User: The target is peptide methionine sulfoxide reductase MsrB from Mycoplasma pneumoniae.

Target sequence: MSKYQKKSDGELKRTLTKLQYDVTQNAHTEPPYTNEYNRHYEKGIYVDITSGEPLFISTDKFKSGCGWPAFTKPISQDLIANYRDESHGMIRTEVRAKNSNSHLGHVFRDGPEEHGGLRYCINSAALKFIPFAEMESAGYGEYLKLFKESN

Starting binder: SEQARRDKREIIRLLRRLYRSRDREEKIRITEELIRFVKRIIRRLKKNTMGYQGLLEEAWQILDQLKAGEDVNIWIKLILEEWEK

Predicted starting complex, target first:
Amino acid sequence: MSKYQKKSDGELKRTLTKLQYDVTQNAHTEPPYTNEYNRHYEKGIYVDITSGEPLFISTDKFKSGCGWPAFTKPISQDLIANYRDESHGMIRTEVRAKNSNSHLGHVFRDGPEEHGGLRYCINSAALKFIPFAEMESAGYGEYLKLFKESN
Amino acid sequence: SEQARRDKREIIRLLRRLYRSRDREEKIRITEELIRFVKRIIRRLKKNTMGYQGLLEEAWQILDQLKAGEDVNIWIKLILEEWEK
């Protein structure tokens, strides 16, 4: 059982902005470019805003030019559930956090080939950033090792 | 490249038309035209298409919002400003 549990719907409504709630619970998409993490490259982790579960690490984030945060992969594939999405008359792959079932965004096969060819295009409103310097005090110390292997 | 400059100019022209339109059905048609144009670029280039893929995703979201009756002009302005850089 994951130690990260999704907050109740009542708590989500009280603590999330309307945009954060609509994105994570109703699969809405936030506006491009001005969203919080689009141009954010500080060292740290991105956690599921509804559960606190770490999903992405800054070293996997890259500049895609598409208006939303992009990652080459999640911290682990086991954290992500993929779903077929036929909205707009096209087939895309929706990604959700497996544990919370919260909507994150979509994954595309047009990412950097040197990093596996994938682009996880994720709404900032689904994420909360934890800076590297604050990870230990925030309870994410076990994830610090992810940065030691990327020298 | 000279082709990339031409493509950028056409994208900006379409975004400007989209932004200035006052009619929801006209906005839908212009958005669909933009989608078609960007798809042709992606098909032609085959590589280094990530910026165009991003625009395509943005255009799909605009189309979805327009069909739901939402006001999209703030979205269009943000996209246009990015492309005018």

Reply: All structures here are predicted, and each verdict on binding is computed from them rather than measured.

User: What does E58W do in the binder's third helix?

Reply: E58W is predicted to be neutral. Neither version can be placed reliably on the target, so there are no contacts to compare. The start remains the parent sequence.

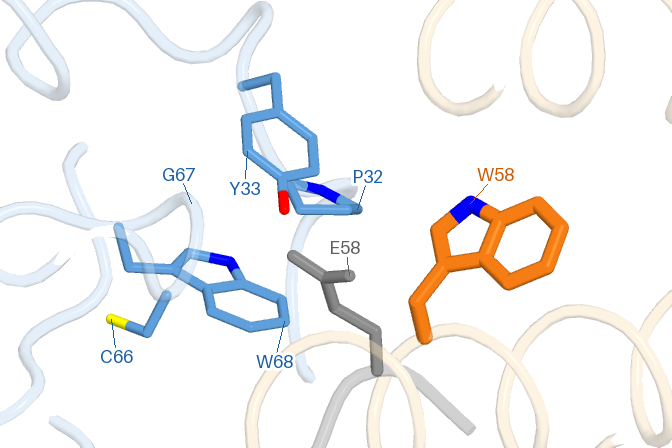
E58W near target P32, Y33, C66, G67 and W68, with the old side chain gray, the new one orange and target residues blue. Dashes in these pictures mark polar contacts in a single prediction; the discussion ignores those that don't recur across predictions.

User: And W75L, in helix 4?

Reply: W75L is predicted to stabilize the complex greatly. The binder now takes a defined position, with L75 against target P32. Leucine may fit this proline's nonpolar ring more easily than bulky tryptophan does. This becomes the parent sequence.

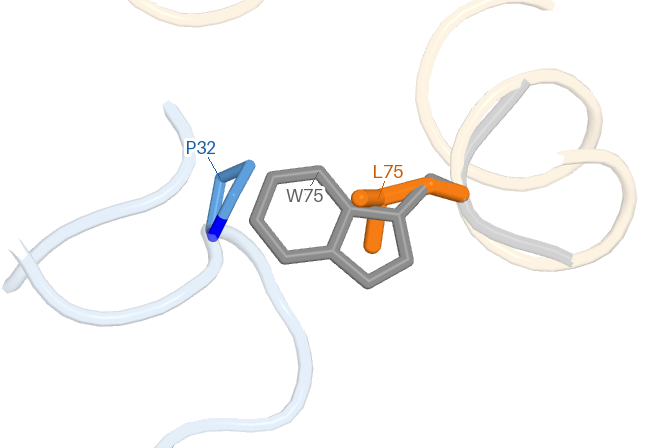
W75L beside target P32, with the old binder laid onto the new pose.

User: What about G54V in helix 3?

Reply: G54V is predicted to bind far worse and is dropped. G54 only grazes target C66, W68 and R119. Valine presses on C66 and binder Q61 gains target P31, but binder M50 loses target F62, binder W60 loses target M90, and binder E58 loses its hydrogen bond to the target's G67 backbone. A side chain here probably wedges the surfaces apart.

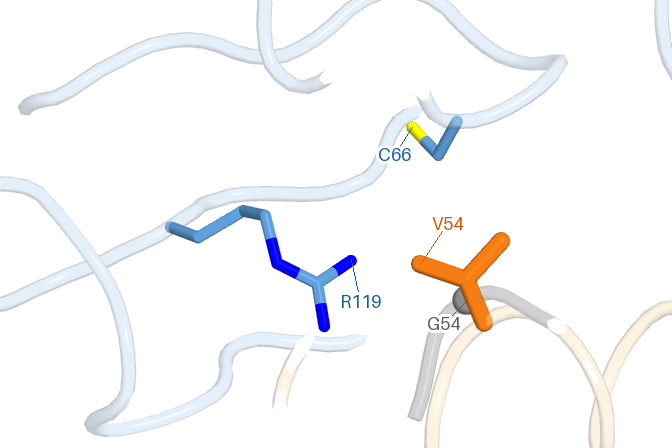
G54V beside target C66 and R119.

User: How does W60Y fare, on the same helix?

Reply: W60Y is predicted to be neutral, so the parent sequence stands. W60 lies against target H88, M90 and R92. Tyrosine keeps the first two and adds a hydrogen bond to the H88 backbone, while binder Q61 trades target W68 for P31. The gains and losses may cancel.

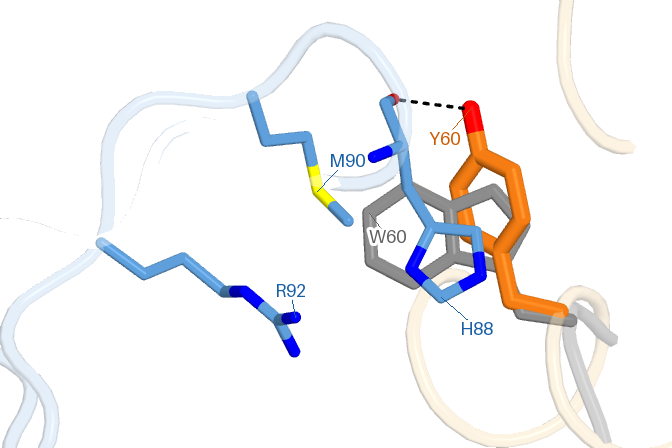
W60Y with target H88, M90 and R92.

User: What does Q53I do, also in helix 3?

Reply: Q53I is about level by the score and is not kept. Both side chains rest on target F108, and isoleucine also reaches D110. Binder E57 gains a salt bridge to target R119, and binder L75 meets target P31, yet these extra contacts bring no clear advantage.

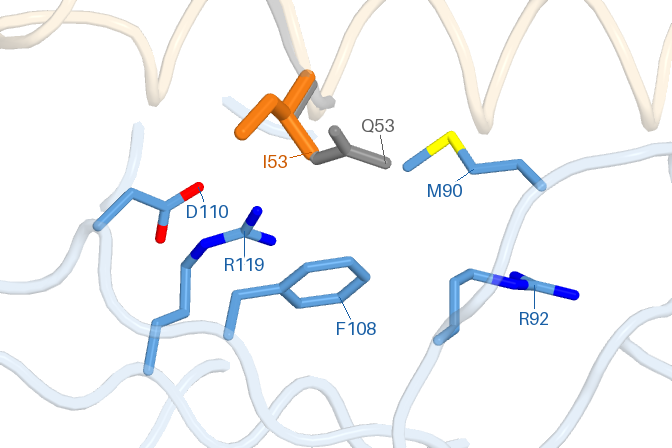
Q53I among target M90, R92, F108, D110 and R119.

User: And the change M50N, a turn earlier?

Reply: M50N is predicted to bind about as well, and the parent sequence keeps methionine. M50 nestles against target F62, S64, D110 and R119, whereas asparagine only brushes D110. New contacts, binder I42 with target M90 and binder Q65 with target P31, may compensate.

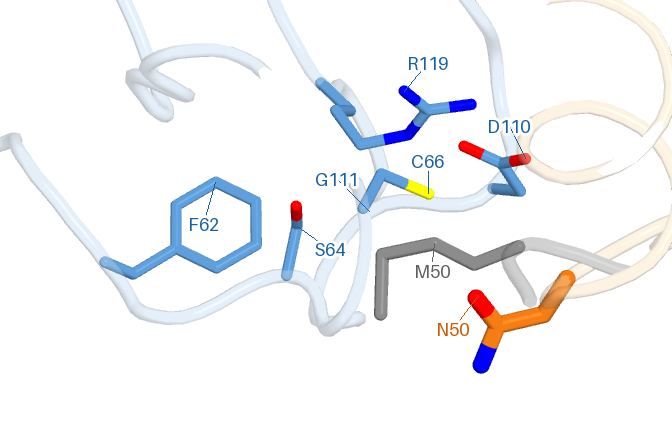
M50N near target F62, S64, D110 and R119.

User: What if the step is M50A?

Reply: M50A is predicted to be strongly deleterious and is discarded. Alanine keeps target S64 and R119 but not F62, and its backbone hydrogen-bonds to target D110, as does binder T49. Binder E57 swaps target F108 for a hydrogen bond to T29, and binder E58 loses target G67 and W68. Since asparagine also gives up local packing, these distant losses may matter more.

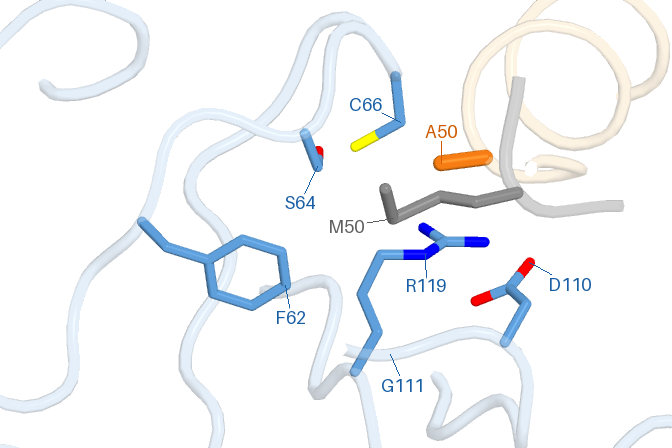
M50A near target F62, S64, D110 and R119.

User: And M50R?

Reply: M50R is inferior by the score, so M50 stays. Arginine lies against target D110 and R119 and hydrogen-bonds to the D110 backbone, but leaves F62 and S64. Binder Q65 and L75 gain target P31 and T34, respectively. A positive charge beside R119 may be the cost.

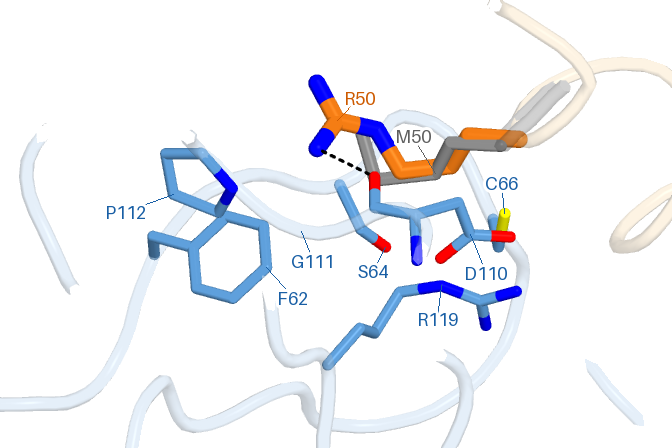
M50R near target F62, S64, D110, P112 and R119.

User: What happens with W60L?

Reply: W60L is predicted to be slightly beneficial and enters the parent sequence. Leucine retains tryptophan's packing against target H88 and M90 while releasing R92, which suggests that a smaller hydrophobic side chain is enough for this loop.

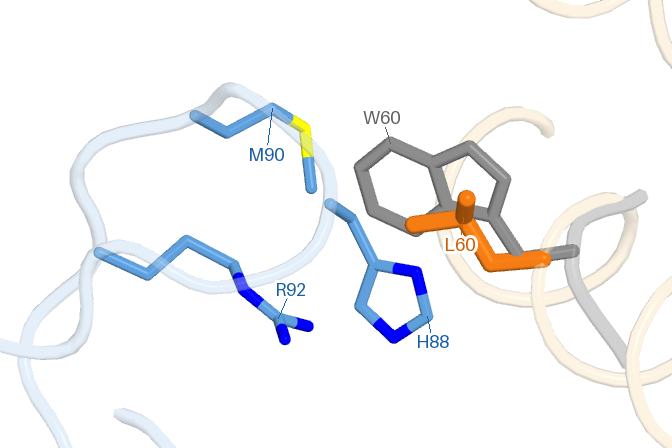
W60L with target H88, M90 and R92.

User: How does L75W compare with that parent sequence?

Reply: L75W is predicted to destabilize the complex greatly and is rejected. Leucine here covers target P31 and P32, and tryptophan adds E30 and W68. Binder Q61 gains hydrogen bonds to target T29 and H88, but binder K39 loses target H88 and M90, and binder E57 loses target W68. The large ring seems to win local contact at the expense of the wider fit.

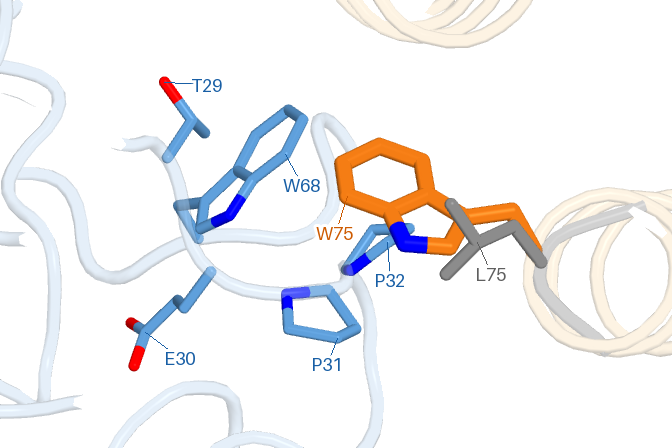
L75W near target T29, E30, P31, P32 and W68, with the old binder laid onto the new pose.

User: What about E58S?

Reply: E58S is predicted to be neutral and is not carried forward. E58 lies against target P32, Y33 and W68, with hydrogen bonds to Y33 and the G67 backbone. Serine only skims this patch, and the contacts do not explain why that costs so little.

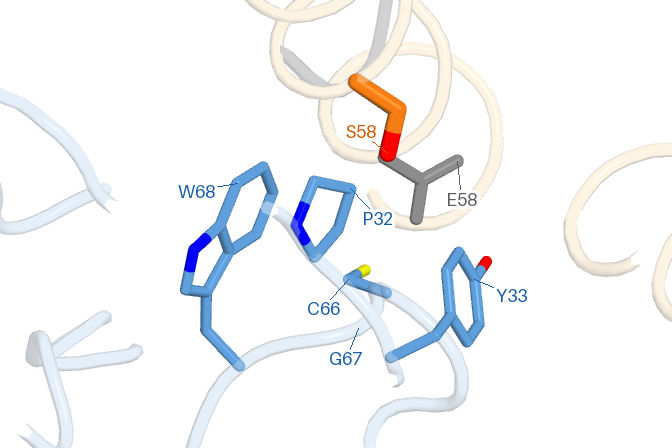
E58S with target P32, Y33, C66, G67 and W68.

User: What does M50E do?

Reply: M50E is predicted to bind far worse, leaving the parent sequence unchanged. Where methionine sits against target F62, S64, D110 and R119, glutamate leaves the binder without a reliable placement. Repulsion from D110 is plausible, but there are no dependable contacts to check.

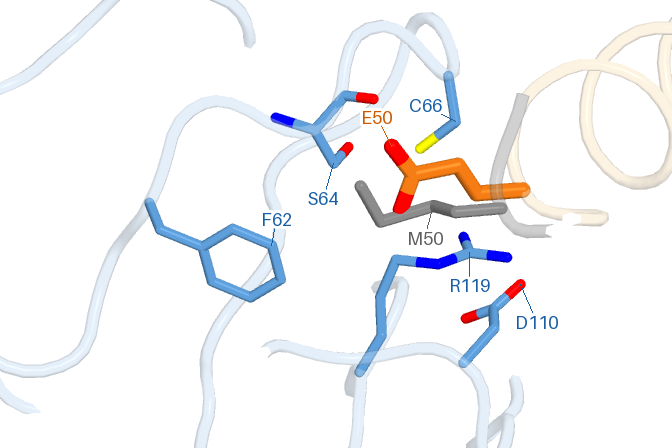
M50E with target F62, S64, C66, D110 and R119.

User: And E58L?

Reply: E58L is far inferior by the score and is dropped. Leucine still meets target P32, Y33 and W68 but cannot make glutamate's hydrogen bonds. The binder shifts: its E57 gains target M90 and its Q61 and D64 gain target H88, while its K39 loses both and its Q53 leaves target F108. Since serine is tolerated, the likelier problem is branched, nonpolar bulk beside polar groups, rather than the missing bonds alone.

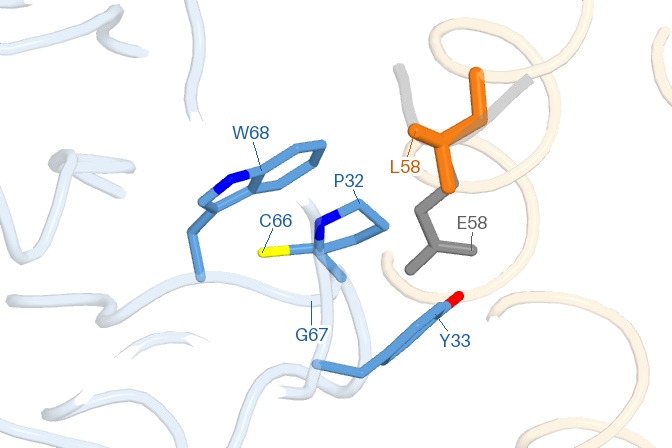
E58L with target P32, Y33, C66, G67 and W68.

User: How does L78F fare in helix 4?

Reply: L78F is predicted to be deleterious, so leucine stays. Phenylalanine keeps the contact with target Y33 and adds T34, but binder M50 loses target F62. The larger ring may nudge the binder out of position.

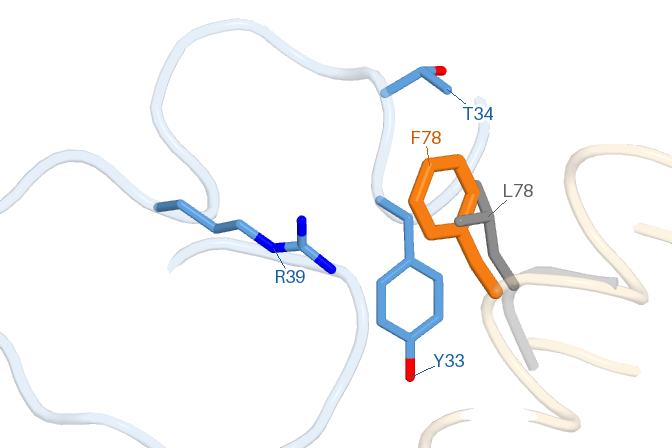
L78F near target Y33, T34 and R39.

User: What about the change G54I?

Reply: G54I is predicted to destabilize the complex severely and is discarded. Glycine's close approach to target C66, W68 and R119 gives way to a binder with no dependable position. Together with valine, this suggests there is no room for a branched side chain.

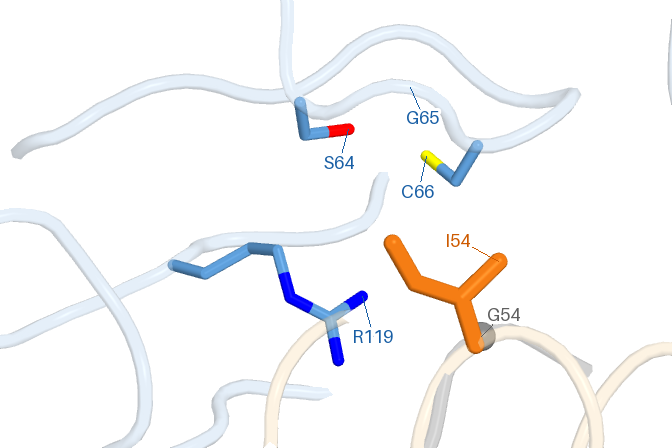
G54I with target S64, G65, C66 and R119.

User: And if the step is L75Y?

Reply: L75Y is predicted to bind better and joins the parent sequence. Tyrosine keeps target P31 and P32 and extends to T34, although binder Q61 loses target P32. Aromatic rings often pack well against proline, and this one may do so without the rearrangement that accompanies tryptophan.

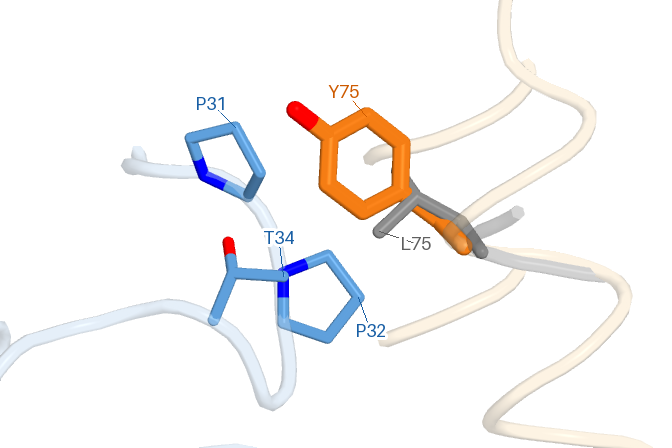
L75Y beside target P31, P32 and T34.

User: Which design is best overall, and what does this target want?

Reply: The best carries W60L and W75Y relative to the start, and is predicted to bind far better, with a confidently modelled interface.

Final binder: SEQARRDKREIIRLLRRLYRSRDREEKIRITEELIRFVKRIIRRLKKNTMGYQGLLEEALQILDQLKAGEDVNIYIKLILEEWEK

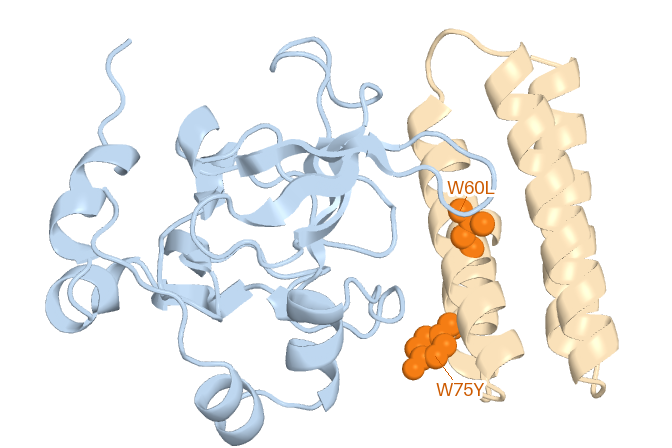
The whole final complex, with the target pale blue, the binder pale orange and the changed side chains L60 and Y75 as orange spheres.

The predictions favor helices 3 and 4 lying across a site made mostly of target loops. On helix 4, tyrosine at 75 best covers target P31, P32 and T34, followed by leucine, while binder L78, I79 and E82 gather around target Y33. Binder K39, L56 and L60 meet target M90, with leucine only slightly preferred to tryptophan at 60.

Along helix 3, binder Q53 rests on target F108, where isoleucine also serves. Binder E57 forms a salt bridge with target R92, and binder Q61 hydrogen-bonds to the target's T29 backbone, though no change tests either. The predictions favor glycine at 54 facing target C66, methionine or asparagine at 50 near target D110, and polar glutamate or serine at 58 near target Y33 and W68.

They disfavor branched side chains at 54, alanine or either charge at 50, leucine at 58, tryptophan at 75 and phenylalanine at 78.